# Swapping side chains on a minibinder for a 2Fe-2S ferredoxin-type protein

The target is a 2Fe-2S ferredoxin-type domain-containing protein from Hyphomicrobiales, possibly just one domain of it.

Target sequence: MSSKAVVTPRAPDGASFEIYLAWSDCTLNVEANQTALQVLLEAGVAISPGCFTGGCGECATAYVEGDMIHKDSCLNAADRQRLFCPCVSRARTSIVIAE

Starting 78-residue minibinder: SKIEKIRRIFKKIKEFLNSKPFKNPESKEKIIKKIIKVIQEGGLDFELEELEEILKENEDVTEEMLKDFREILKEVLQ

## The site

The target offers Y20, D25 and V96 on strands, R82 on a helix, and A22, W23, S24, A62, V64, E65, A98 and E99 in loops. From here on, residues not marked as the target's belong to the binder.

On binder helix 1, I3 rests against target Y20, E65 and V96, R7 hydrogen-bonds to target Y20, and F10, I13 and K14 meet target W23. From helix 2, I32 and I36 touch the same tryptophan, while I36, I39 and Q40 reach target A98.

All structures and outcomes here come from computation, not from experiment. Each mutant is built on and compared with the reference, the best design so far.

## I6L/K14S

On helix 1, I6 grazes target A22 and V64, while K14 lies against target W23 and hydrogen-bonds to its backbone. The predicted verdict on I6L/K14S is neutral, so the starting design remains the reference.

L6 settles against target A22, and S14 touches target W23 without the hydrogen bond. Either that bond is dispensable here or the swaps offset each other.

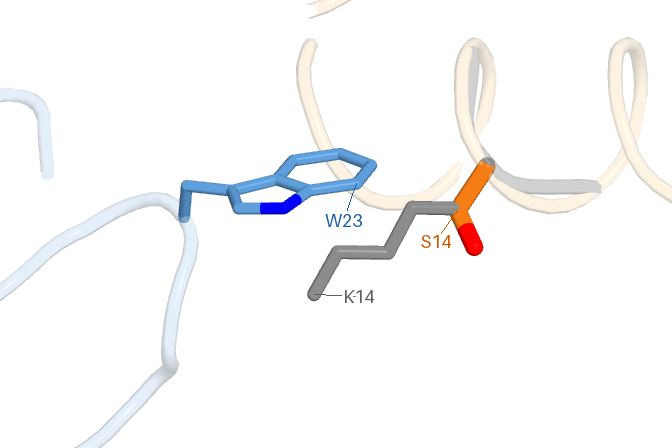
K14S beside target W23, with the old binder laid onto the new pose, the old side chain gray, the new one orange and target residues blue. Dashes in these pictures mark polar contacts in a single prediction; the text follows the consensus of the predictions, so the two can differ.

## I32L/Q40N/G43L

I32 touches target W23, Q40 meets target A62 and A98 and hydrogen-bonds to target E99, and loop residue G43 skims target V64. In the model, this change seems to hurt badly.

The binder cannot be placed reliably, so there are no contacts to show which swap is responsible.

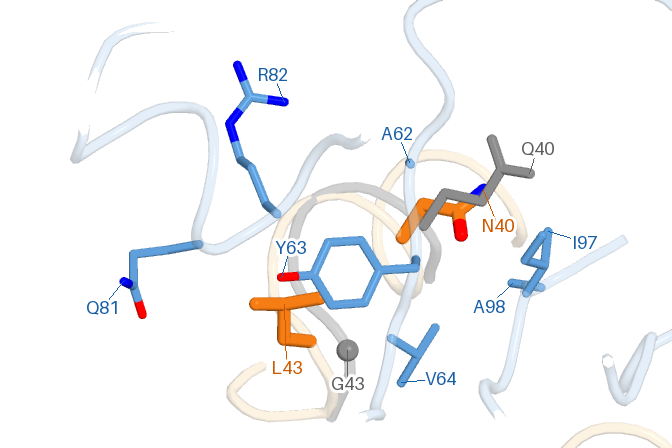
Q40N and G43L among target A62, Y63, V64, Q81, R82, I97 and A98.

## R7L/F10V/K14V

R7 and K14 hydrogen-bond to target Y20 and W23 respectively, and F10 covers target A22, W23 and A98. If these swaps are made, binding is predicted to be far poorer.

No dependable pose emerges. Removing hydrogen-bond donors, shrinking a hydrophobic side chain and putting β-branched valines in a helix could all contribute.

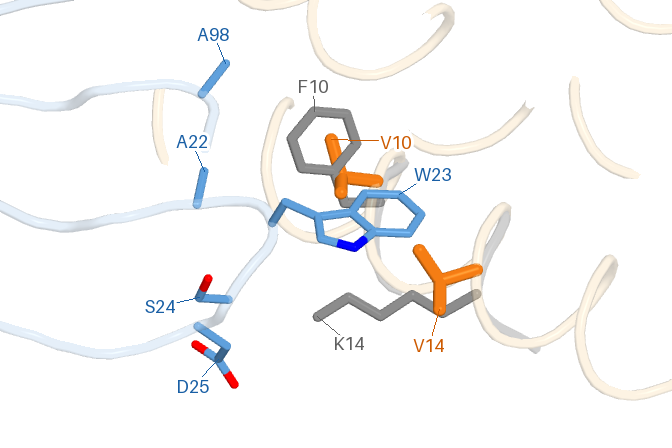
K14V and F10V near target A22, W23, S24, D25 and A98, with the mutant laid onto the earlier pose.

## K2R/F10M

K2, early in helix 1, only brushes target V64 and E65, whereas F10 sits against target A22, W23 and A98. Carrying K2R/F10M, the binder forms a modelled interaction that roughly matches that of the reference, and neither swap is kept.

R2 forms a salt bridge with target E65, and M10 keeps the ring's partners. Flexible, nonpolar methionine can apparently stand in for phenylalanine.

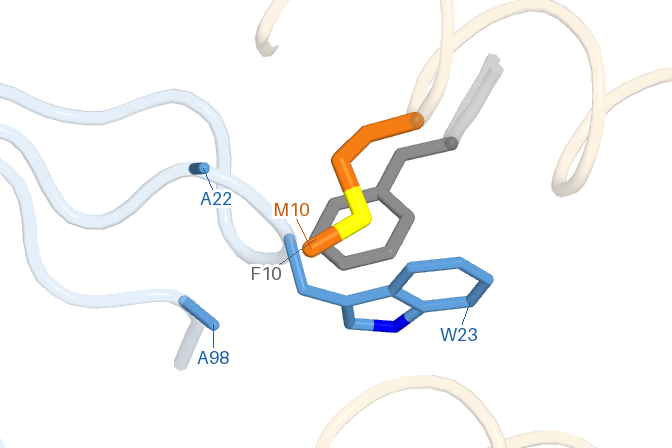
F10M beside target A22, W23 and A98.

## K14R/L17M

K14 hydrogen-bonds to the backbone of target W23, a residue that L17, a helical turn further on, scarcely reaches. Engineered into the reference, K14R/L17M roughly preserves predicted binding and is not carried forward.

R14 hydrogen-bonds to the backbone of target A22 and W23 and pairs with target D25, while M17 stays marginal. The added polar contacts may only repay the cost of shedding water.

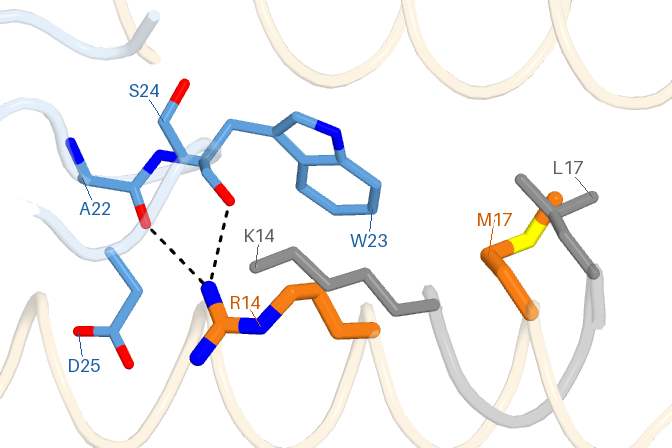
K14R and L17M near target A22, W23, S24 and D25.

## R7F/G43W

R7 hydrogen-bonds to target Y20, and G43 lies at the edge of target V64. R7F/G43W, when placed in the reference, shifts computed binding unfavorably.

W43 lies against target V64 and R82, but F7 hardly reaches target Y20, and I3 loses that tyrosine too. The new loop contact may not make up for the losses along helix 1.

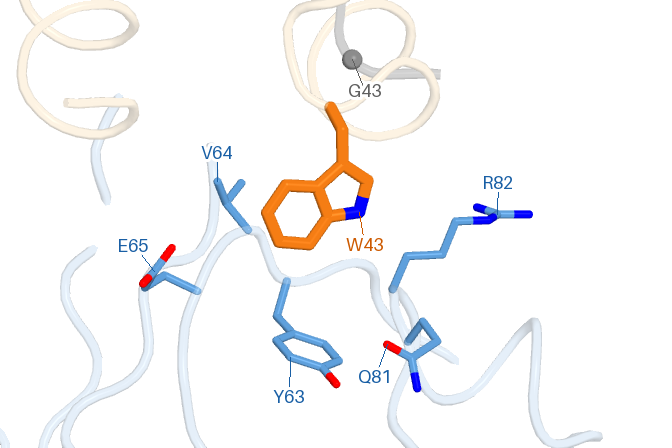
G43W among target Y63, V64, E65, Q81 and R82.

## F10Y/I13R

F10 and I13 both lean on target W23, with F10 also meeting target A22 and A98. The computed verdict on F10Y/I13R is a large loss.

The binding mode becomes uncertain. A hydroxyl and a charge plausibly suit this nonpolar cluster poorly, though their effects cannot be separated.

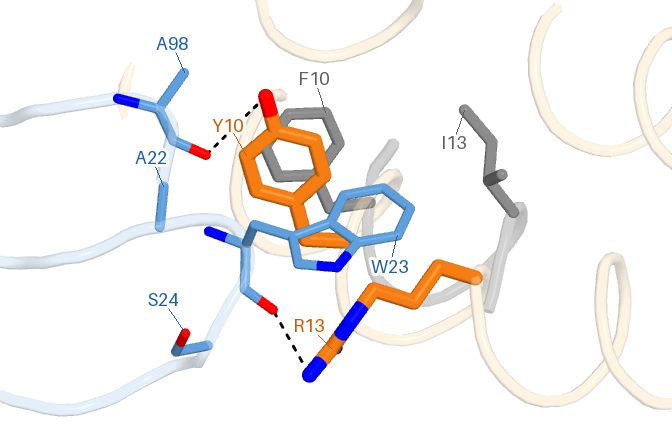
F10Y and I13R near target A22, W23, S24 and A98.

## K2R/I6L

K2 makes only glancing contact with target V64 and E65, as I6 does with target A22 and V64. The K2R/I6L change seems to help in the model, and this mutant becomes the reference.

L6 nestles against target A22 and loop residue L44 now meets target V64, while F10 and Q40 lose target A98. R2 has no stable partner. Better nonpolar packing may be responsible, but each swap has also appeared in a neutral pair, so neither earns the credit alone.

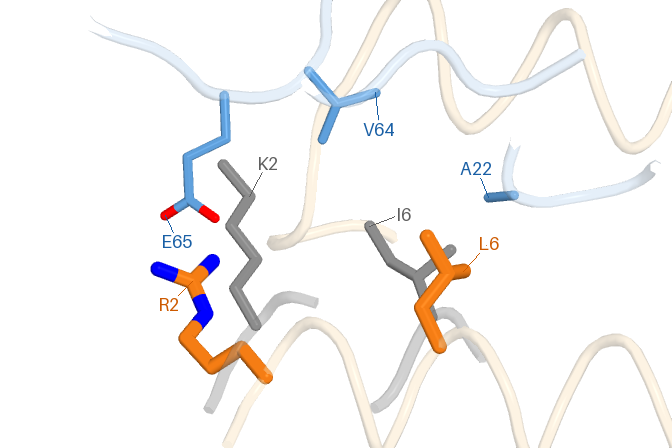
I6L and K2R near target A22, V64 and E65.

## K14S/Q40A

In the new reference, K14 still hydrogen-bonds to target W23, and Q40 rests on target A62. If K14S/Q40A is made, binding is expected to be poorer.

S14 loses the hydrogen bond, A40 hardly reaches the target, and I39 and L44 let go of target A98 and V64 respectively. These losses apparently outweigh a new salt bridge from R2 to target E65.

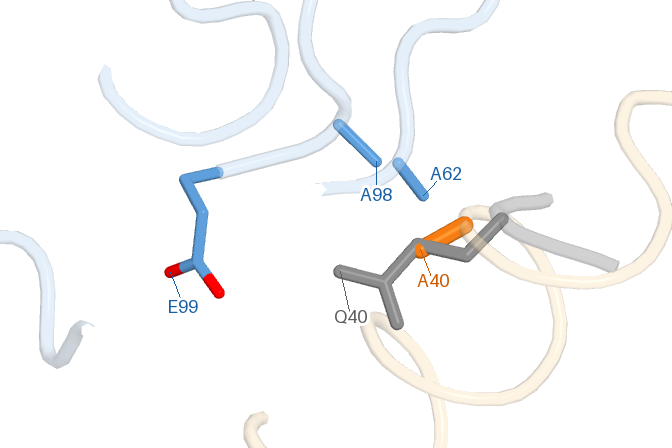
Q40A beside target A62, A98 and E99.

## K14Y/I39E

K14 engages target W23, and I39 on helix 2 touches target A98. With K14Y/I39E, the predicted interaction is far weaker than that of the reference.

The model finds no convincing placement. A carboxylate facing alanine could be costly, as could losing the lysine's hydrogen bond.

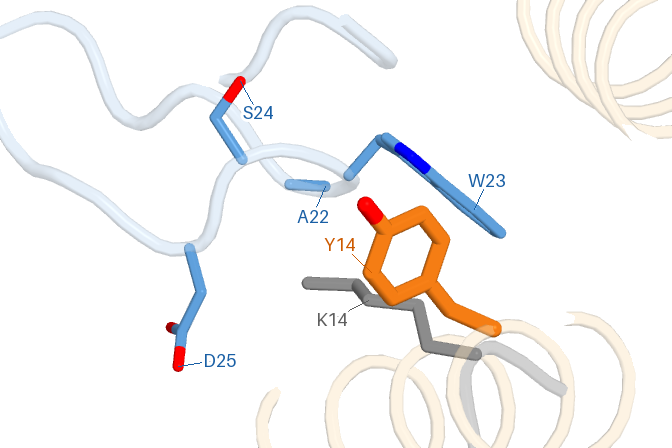
K14Y near target A22, W23, S24 and D25, with the mutant laid onto the earlier pose.

## F10K/K14Y/L44N

F10 covers target A22 and W23, K14 bonds to target W23, and L44 touches target V64. Engineered into the reference, these swaps greatly loosen modelled binding.

The pose is unresolved. One suspect is the charge at position 10, where nonpolar methionine is tolerated.

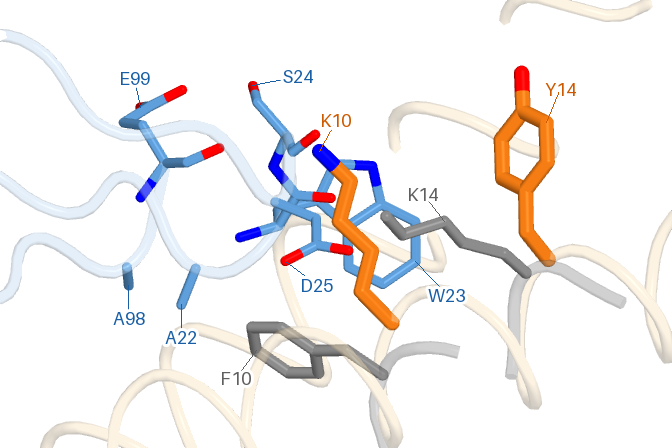
K14Y and F10K near target A22, W23, D25, A98 and E99, with the mutant laid onto the earlier pose.

## K14N/I36V

K14 bonds to the backbone of target W23, while I36 spans target W23 and A98. Placed in the reference, K14N/I36V shifts predicted binding sharply for the worse.

N14 touches the tryptophan without the hydrogen bond, and L44 leaves target V64. V36 keeps its partners and adds target E99, so the contacts do not readily explain so large a loss.

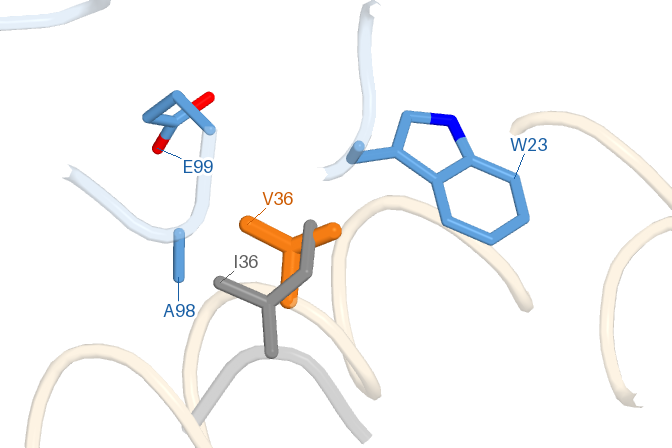
I36V beside target W23, A98 and E99.

## L6I/Q40R/E57S

L6 meets target A22, Q40 meets target A62, and E57 on helix 3 has no lasting target contact. The predicted verdict is a large loss.

I6 trades target A22 for target V64, which L44 releases. R40 and R2 form salt bridges with target E99 and E65 respectively. Altered packing may matter, and the new ion pairs do not rescue the design.

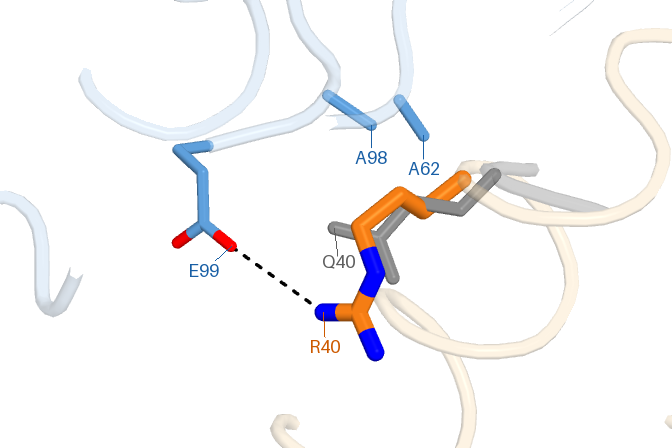
Q40R beside target A62, A98 and E99.

## I3V/L17I/Q40H

I3 contacts target Y20, E65 and V96, L17 grazes target W23, and Q40 touches target A62. This change seems to hurt computed binding.

H40 gains a hydrogen bond to the backbone of target A98, and I17 stays peripheral. However, V3 loses target E65 and L44 loses target V64, so thinner coverage of that target loop may be the cost.

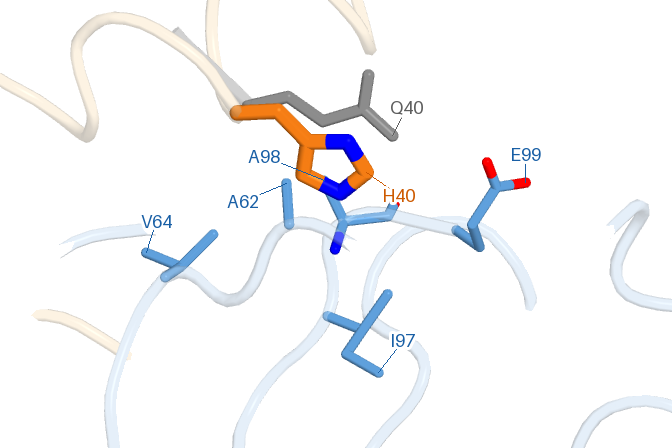
Q40H among target A62, V64, I97, A98 and E99.

## K14R/Q40Y/L44P

K14, Q40 and L44 touch target W23, A62 and V64 respectively. If these swaps are made, binding is predicted to be much poorer.

R14 keeps the backbone hydrogen bond, Y40 covers target A62 and A98, and P44 loses steady contact. Proline may constrain the binder's loop unfavorably, but the contacts alone leave the size of the drop unexplained.

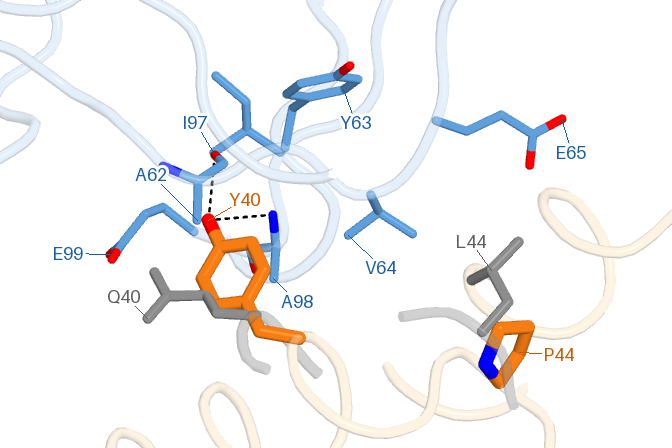
Q40Y and L44P near target A62, V64, E65, A98 and E99.

## L17I/I36A

L17 sits at the fringe of target W23, while I36 lies against target W23 and A98. Carrying L17I/I36A, the binder forms a far weaker modelled interaction than the reference does.

No trustworthy pose results. Alanine may leave a gap beside the tryptophan, although L17I also appears in another losing mutant.

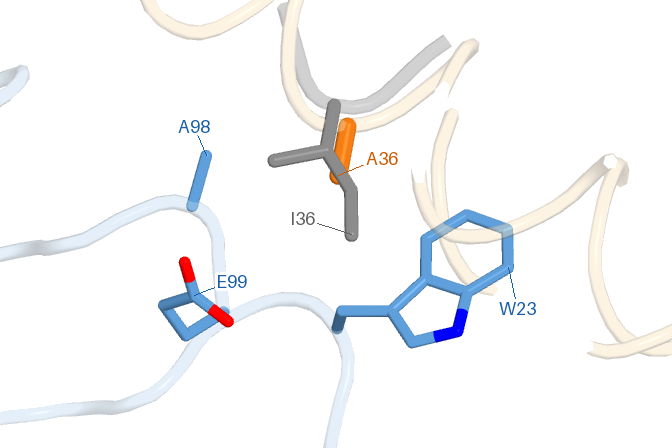
I36A beside target W23, A98 and E99.

## K14R/I32P/I36K

K14, I32 and I36 all contact target W23, and I36 also meets target A98. Engineered into the reference, this combination loosens predicted binding.

All three new side chains still touch the tryptophan, and K36 adds a salt bridge to target E99. A proline within helix 2 or a charge in the nonpolar cluster may cost more than the bridge returns.

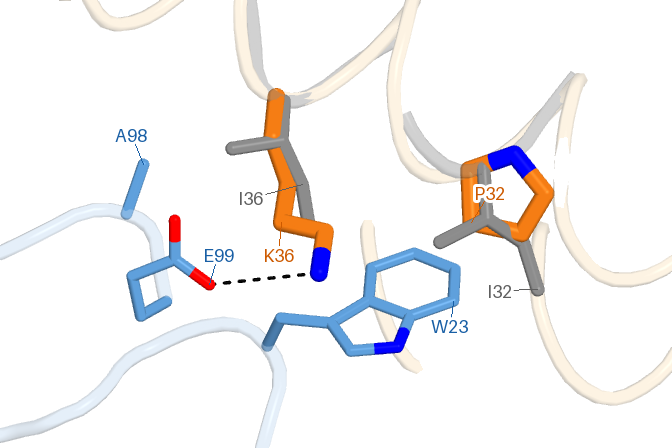
I36K and I32P near target W23, A98 and E99.

## I13K/K14H/L17F

I13 and K14 lie against target W23, K14 bonds to its backbone, and L17 only skims it. These swaps, when placed in the reference, shift computed binding very unfavorably.

K13 and F17 contact the tryptophan, but H14 nearly leaves it and makes no hydrogen bond. As with I13R, a charge at position 13 may also be unwelcome.

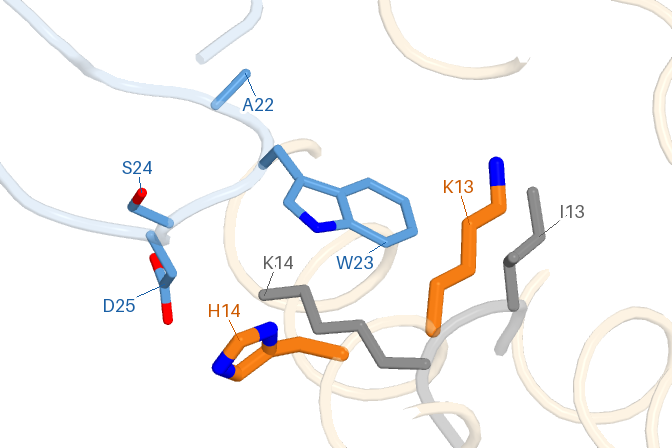
K14H and I13K near target A22, W23, S24 and D25.

## F10M/Q40A/L44G

F10 covers target A22 and W23, Q40 touches target A62, and L44 touches target V64. The predicted verdict is a gain, and this mutant becomes the reference.

M10 keeps the ring's partners and adds target A98. R2 hydrogen-bonds to the backbone of target V64 and forms a salt bridge with target E65. A40 and G44 only brush the target, while L6 and I39 lose their packing. Smaller side chains may let the binder settle differently, but no swap is isolated: F10M has appeared in a neutral mutant and Q40A in a losing one.

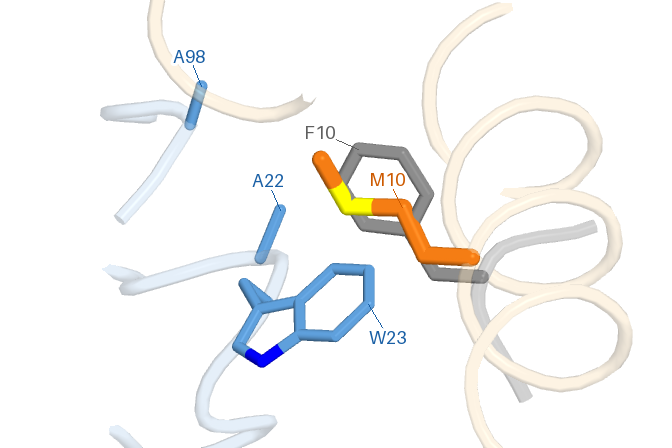
F10M beside target A22, W23 and A98.

## K2R/I6L/F10M/Q40A/L44G

The best design overall carries these five swaps. Its interface is modelled with confidence, and it is predicted to bind far better than the starting design.

Final sequence: SRIEKLRRIMKKIKEFLNSKPFKNPESKEKIIKKIIKVIAEGGGDFELEELEEILKENEDVTEEMLKDFREILKEVLQ

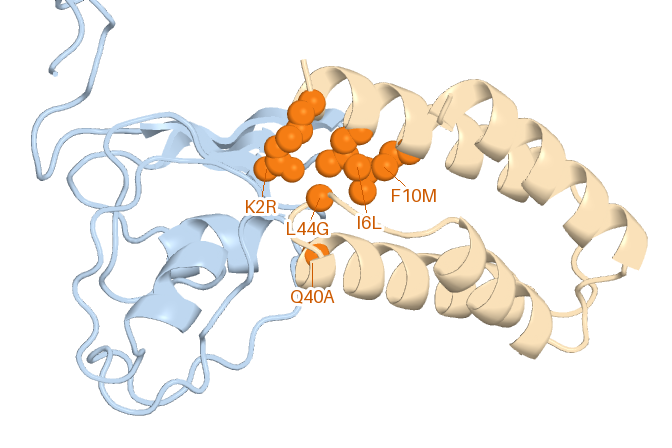
The whole final complex, with the target pale blue, the binder pale orange and side chains that differ from the start as orange spheres.

## What this target wants

The predictions favor a nonpolar cradle around target W23, made of methionine or phenylalanine at binder position 10 and isoleucines at 13, 32 and 36. Beside it, they favor a long donor such as K14 that reaches the tryptophan's backbone. Further along the interface, I3 covers target Y20 and V96, while R2 and R7 pair with target E65 and D25 in the final model. Positions 40 and 44 can be small, at least alongside M10.

The predictions disfavor mutants with polar or charged groups at 10, 13 or 39, shorter side chains at 36, nonpolar replacements for R7, or prolines at 32 or 44. These lessons are inferred from combined swaps, so no single swap is proven responsible. An added salt bridge or hydrogen bond is also no guarantee of a predicted gain, since several losing mutants acquire one.